Recognizing a helix-and-strand surface on a saccharopine dehydrogenase-like oxidoreductase

A site built from helices and an exposed strand poses two chemical problems at once. Its nonpolar side chains must be covered, while its backbone and charged groups need partners to replace the water they lose. Here a 74-residue minibinder meets such a site on a saccharopine dehydrogenase-like oxidoreductase from Sordariomycetes. All structures and outcomes described are computed predictions, and none is an experimental measurement.

Target sequence: MAVSDSAPRQYGIVVLGASGFTGTMVCTHIAANFPTNLKWAVAGRSQGRLEKLAAKLRNEYPDRVQPDLEIVAPVDTKTLGEVIGRAKVCISSVVYAVDGEAIVRACIEQRTDYVDCAAVPTLIRDWVAKYHEQAEANGVAVGDSSDAWT

Starting binder: SDLSEEAQEIIAEIFADAALFLLENDVPPDSSPEEVLAEILPYLSDRERKFLEENGLELVYDTSGRVVSIERVQ

Computed backbone of the complex, before any changes:
Amino acid sequence: MAVSDSAPRQYGIVVLGASGFTGTMVCTHIAANFPTNLKWAVAGRSQGRLEKLAAKLRNEYPDRVQPDLEIVAPVDTKTLGEVIGRAKVCISSVVYAVDGEAIVRACIEQRTDYVDCAAVPTLIRDWVAKYHEQAEANGVAVGDSSDAWT
Amino acid sequence: SDLSEEAQEIIAEIFADAALFLLENDVPPDSSPEEVLAEILPYLSDRERKFLEENGLELVYDTSGRVVSIERVQ
């Protein structure tokens, strides 16, 4: 990628699973308490549910930057990676049992910090280790990763 | 999760506040987990820290993936 780490990202924070029970709580806390100029996004599978969330946040917290909506289908790992890469920090607030591995992989690849409200920590650690191995197996040049797995 | 709504709200606030810390601070790639967590904890409210203590929970940071999560102490 020609764009360096110094390039600005579109979002400070993206919330995956934003329209779920816990995700709505995360988004409400951000809207109520975080800097009002924060650029952020709410992401999930359902445009209708995200629109309802956005309307609620706009109604309750009108005097701040409103989040963008990012519609992300679970099987579309390219779109997931693009959405994650637009943010400095990603919060996942739902169990993405099928997609959790893809989320972790995308965060590592995009150098997006990841905060997970839903998945078991040891499972996250296993996925992180797996993707370091996969990058090496695919012949991707990653610094000193070829011999660092132990 | 199987937690009460109040507990889930506090957990959501903890993770949101941890995310804000990561957003507002440059964490060096090779930082020790203990050092990062020592800086995150003051970002949490008294209510959030008390919740972790009372429920035998602690924050965990994985420097390899830059992941913040929660574990039971026991």

The binder's first helix lies across the target from F21 and M25 to F34 and I91, and its second strand pairs with target Y114 and D116. Each mutant is made from, and compared with, the working design, meaning the best binder so far.

The first mutant combines A12F, A16Y and L22Y in the first helix, where A12 touches target M25 and V26, A16 touches target H29, and L22 meets target D113. It ranks far worse and yields no reliable pose. Aromatic rings probably overfill the space left for alanine, although the individual effects cannot be separated.

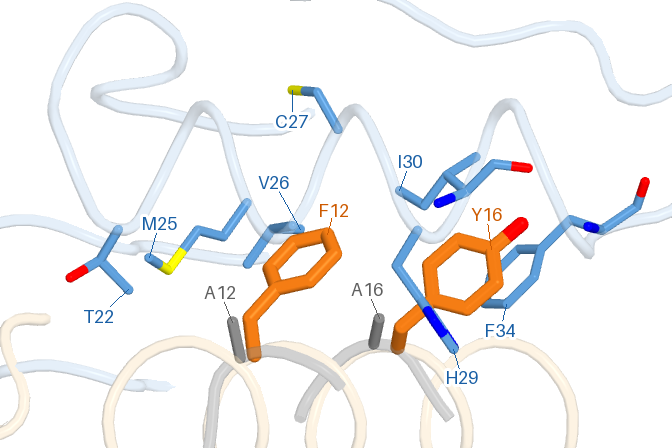
A16Y and A12F laid onto the earlier pose near target M25, V26 and H29, with old side chains gray, new ones orange and target residues blue. Only one of the repeated predictions is pictured each time, with dashes for its possible hydrogen bonds; the text counts only contacts that most of the models share.

A12E alone replaces the methyl group resting on target M25 and V26. The calculation strongly disfavors it and finds no convincing complex. A carboxylate is costly to bury against nonpolar groups, and both substitutions at this position are consistent with a need for something small.

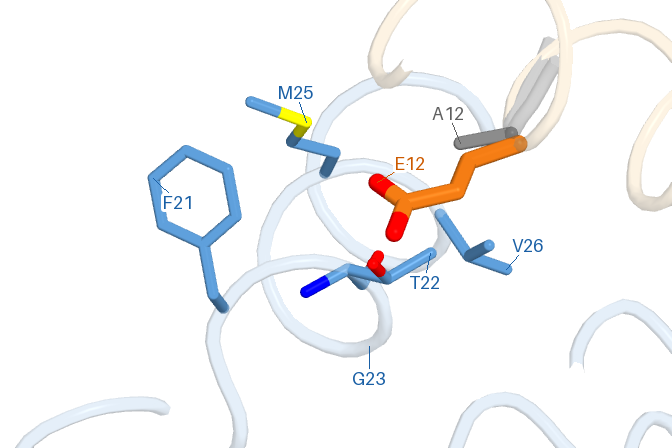
A12E laid onto the earlier pose beside target M25 and V26.

F15D, L22V and R66Y come together. Binder F15 lies on target V115, D116 and C117, while L22 and R66 touch target D113, the arginine through a salt bridge. The mutant scores far below the working design, with no dependable pose. Burying an acid and removing an ion pair could each be responsible.

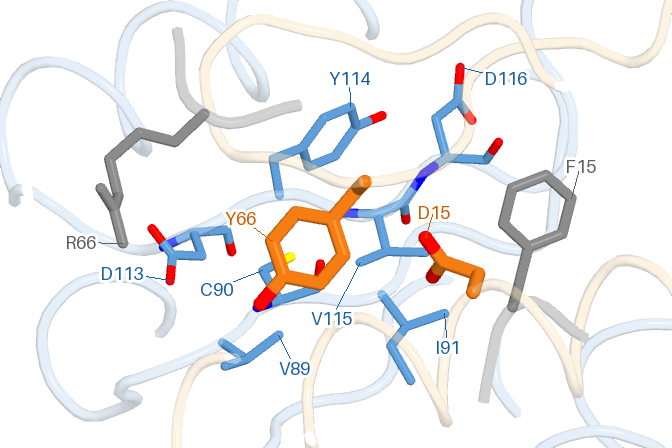
F15D and R66Y laid onto the earlier pose along target D113 to D116.

F15E changes the same phenylalanine, accompanied by P33N and D46E at positions with no steady target contact. This mutant is predicted to bind far worse, and its placement is uncertain. Suspicion falls on the new charge near target D116, though losing the proline might also disturb the binder's second helix.

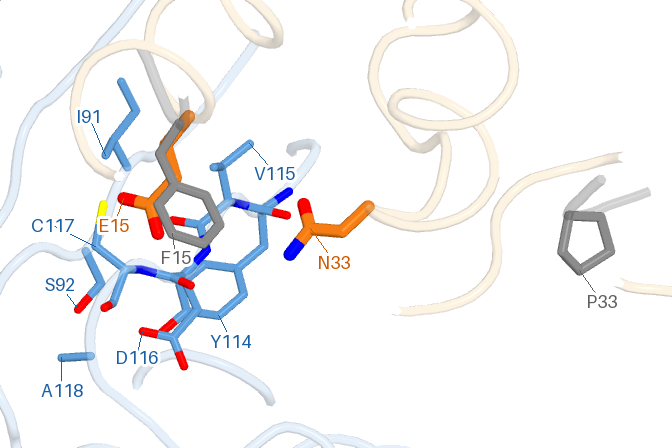
F15E and P33N laid onto the earlier pose, with target V115, D116 and C117 drawn.

G65L adds a side chain in the loop before the second strand, where glycine only grazes target I108. The mutant ranks better and becomes the working design. The pose shifts and the leucine settles against I108, probably burying nonpolar surface that glycine leaves uncovered.

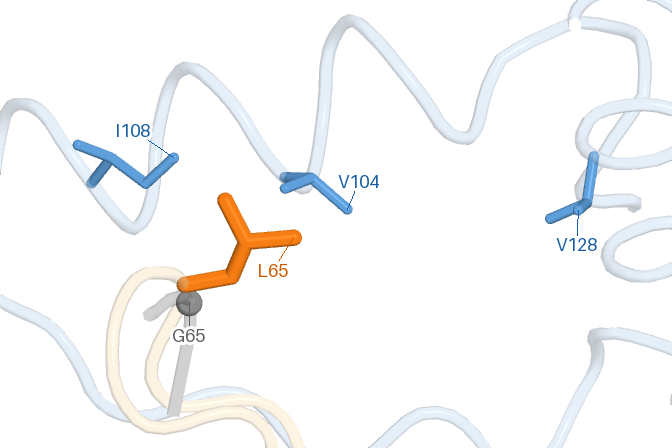
G65L near target V104, I108 and V128.

In the mutant with E13D, F15W and E71Q, the old E13 touches target H29, F15 covers target V115 to C117, and E71 by now has no steady partner. The combination is predicted to bind worse. Binder D13 hydrogen-bonds to H29, W15 trades target D116 for T22, and A16 reaches target F34. The indole may fit awkwardly, but these contacts do not clearly explain the loss.

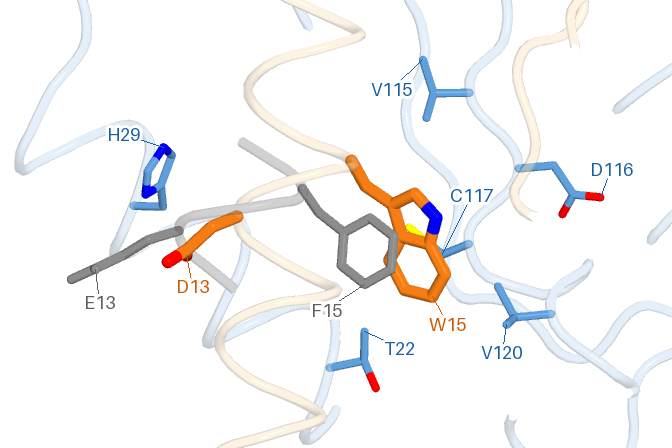
F15W and E13D with target T22, H29, V115 and C117.

F15I is paired with A19M, altering the ring on target V115 to C117 and the methyl on target I91. The pair is expected to reduce affinity sharply. Binder M19 spreads over target I13, V89, I91 and V115, but the pose shifts, and binder E5, E9 and D17 lose their packing on target F21, M25 and H29. The longer side chain plausibly levers the helix away, though I15 may contribute.

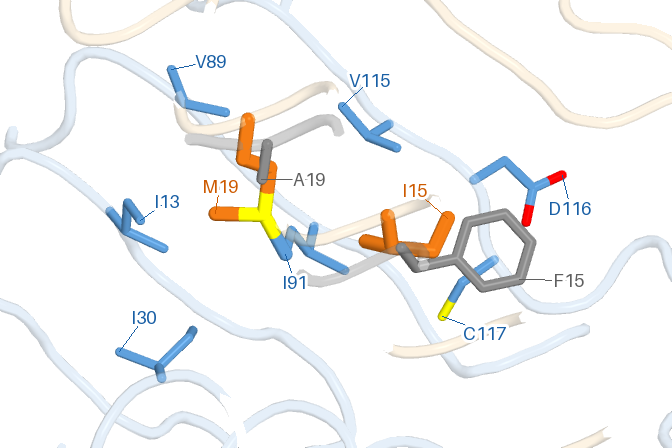
A19M and F15I among target I13, V89, I91, V115 and C117.

Q8E, A19K and L23Q alter residues that touch, respectively, target F21, target I91, and target G12, I13 and K88. The mutant falls far down the ranking, and no trustworthy pose emerges. Putting lysine and glutamine against largely nonpolar surface is a likely cause.

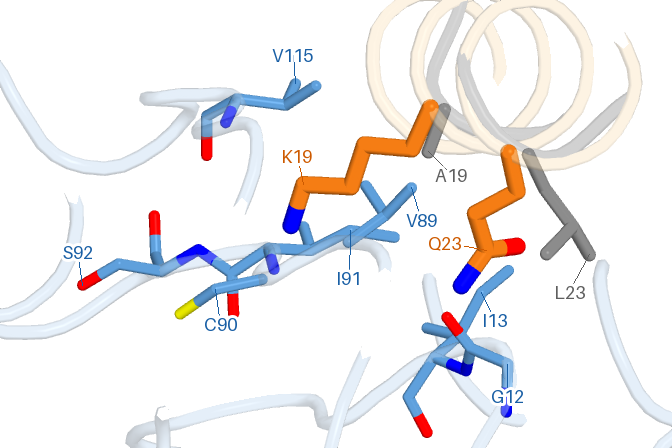
A19K and L23Q laid onto the earlier pose near target G12, I13 and I91.

L22F and R66H replace the leucine now touching target V89 and D113 and the arginine paired with D113. The calculation disfavors them. In a shifted pose, binder F22 also reaches target V115, and L23 exchanges target K88 for L38. Binder H66 keeps the backbone pairing but offers D113 a hydrogen bond in place of the salt bridge, which may be a poor trade.

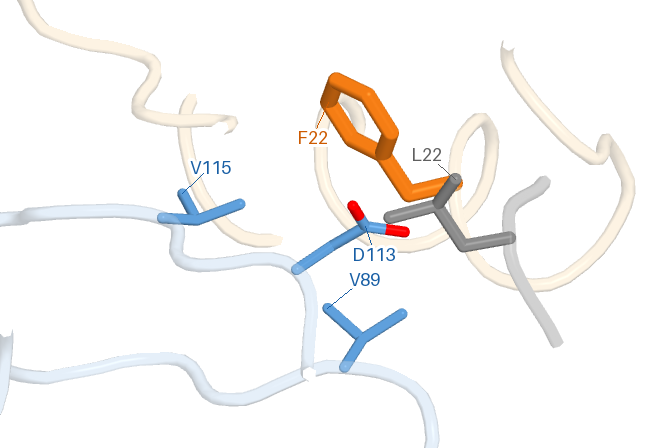
L22F beside target V89, D113 and V115.

E9K reverses the charge of a residue lying on target M25. The ranking is essentially unchanged, and the mutation is not kept. Lysine makes the same contact, suggesting that the methylene groups matter more here than the charged tip.

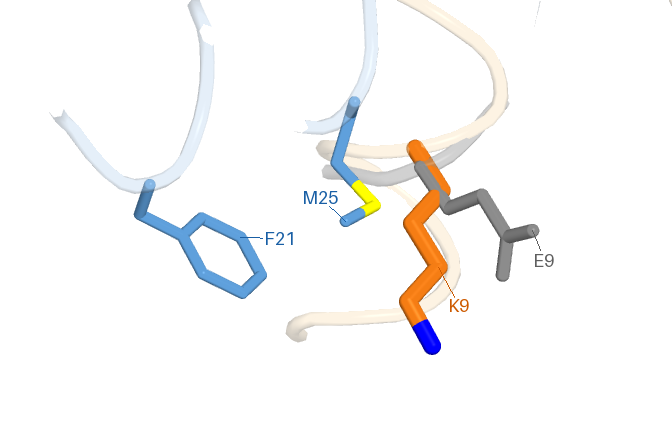
E9K beside target F21 and M25.

L22I and V67T change the residues on target V89 and D113 and on target Y114, respectively. This mutant scores level with the working design, which stays in place. Binder I22 keeps only D113, and T67 still touches Y114. Binder A19 gains target V115, L23 gains target V89 and E71 pairs with target R125, perhaps offsetting any loss.

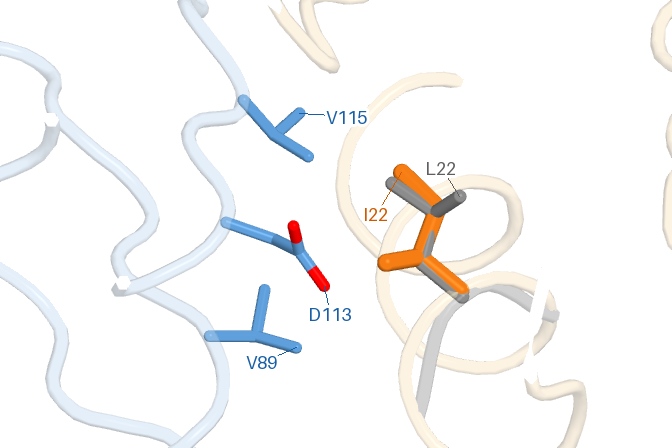
L22I near target V89, D113 and V115, with the old binder laid onto the new pose.

L22M alone replaces that same leucine on target V89 and D113. It is predicted to bind worse. The pose shifts and methionine loses V89, but isoleucine loses it too without a net penalty. The flexible, unbranched chain may simply seat the helix less well.

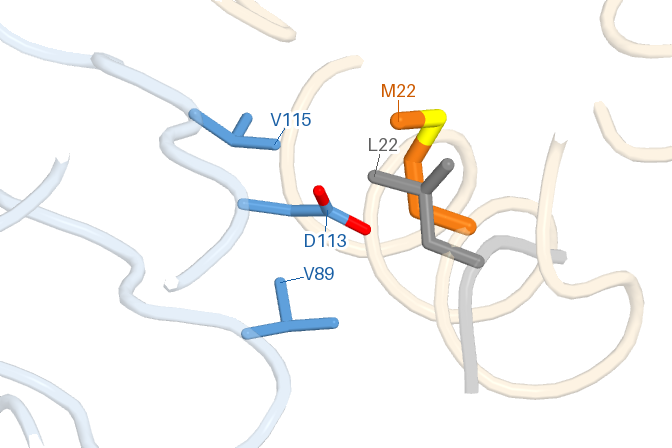
L22M near target V89, D113 and V115.

D30T and E39K, at positions without steady target contact, accompany V67I, where valine rests on target Y114. The mutant scores above the working design and replaces it. The contacts offer no explanation, since all three positions behave as before. A fuller fit against Y114 or the binder's reduced negative charge could be involved.

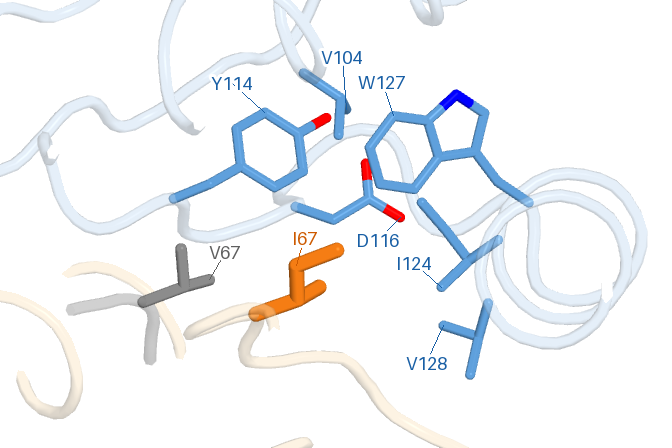
V67I with target Y114, I124 and V128.

F15Q removes the ring from target V115 to C117, and S31A changes a loop residue with no steady partner. The pair is expected to enhance affinity and is carried forward. In a shifted pose, binder Q15 touches target I91, V115 and C117 and hydrogen-bonds to the backbone of target S92. Binder A31, F21 and N25 now meet target W149, A16 gains target F34, and V68 leaves target V115. A neutral amide can donate a hydrogen bond where the acids tried earlier cannot, but either mutation may account for the gain.

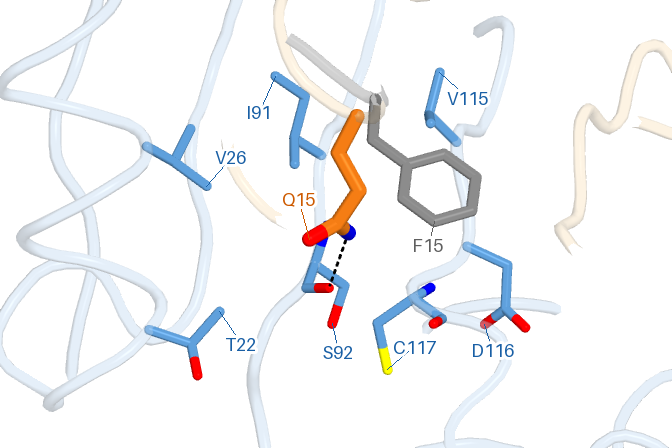
F15Q with target I91, S92, V115 and C117.

L20V, T30N and S69Y follow. Binder L20 rests on target F34, T30 brushes target S145 and D147, and S69 brushes target D116 and I124. The mutant ranks far worse. Valine keeps F34, tyrosine lies on target I124 and V128, and binder D26 pairs with target K88, while N30 has no steady contact and binder N25 loses target W149. These changes do not readily explain so large a drop.

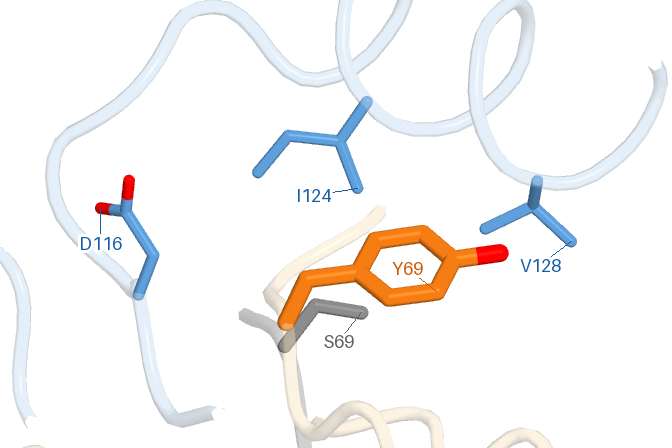
S69Y near target D116, I124 and V128.

E35K, T63A and V68F alter a glutamate grazing target D147 to W149, a threonine without steady contact, and a valine whose backbone pairs with target Y114 and D116. The calculation shows no real preference, so the mutant is not adopted. Binder K35 reaches target W149 and T150, F68 adds target V115, and L22 loses target V89. The strand pairing survives, presumably because it relies on the backbone.

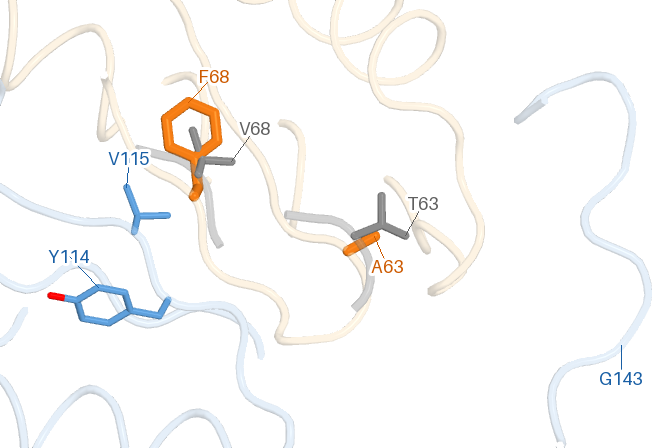
V68F and T63A, with target Y114, V115 and G143 drawn.

The best design overall carries F15Q, D30T, S31A, E39K, G65L and V67I. It ranks far better than the start, and its interface is predicted with confidence.

Final binder: SDLSEEAQEIIAEIQADAALFLLENDVPPTASPEEVLAKILPYLSDRERKFLEENGLELVYDTSLRIVSIERVQ

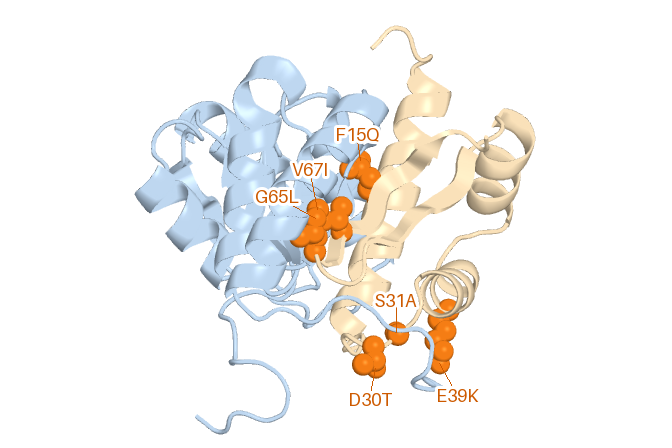
The final complex, with the target pale blue, the binder pale orange and side chains that differ from the start as orange spheres.

For this target, the predictions favor a closely seated helix beside a paired strand. The helix keeps alanine at binder positions 12, 16 and 19, against target V26, H29 and I91, and leucine at 20, 22 and 23, against target F34, V89 and I13. Glutamine at binder position 15, tested only with S31A, reaches the target S92 backbone, while binder F21 and A31 help cover target W149. On the strand side, the favored design has leucine at 65 on target I108, arginine at 66 paired with target D113, isoleucine at 67 on target Y114, and backbone hydrogen bonds from 66 and 68.

The calculations argue most directly against glutamate at binder position 12 and methionine at 22. Evidence from combined mutations also cautions against enlarging the helix alanines, placing acids at 15 or giving up the arginine at 66. Additional contacts alone do not ensure a better predicted binder, especially when the helix loses its seating elsewhere.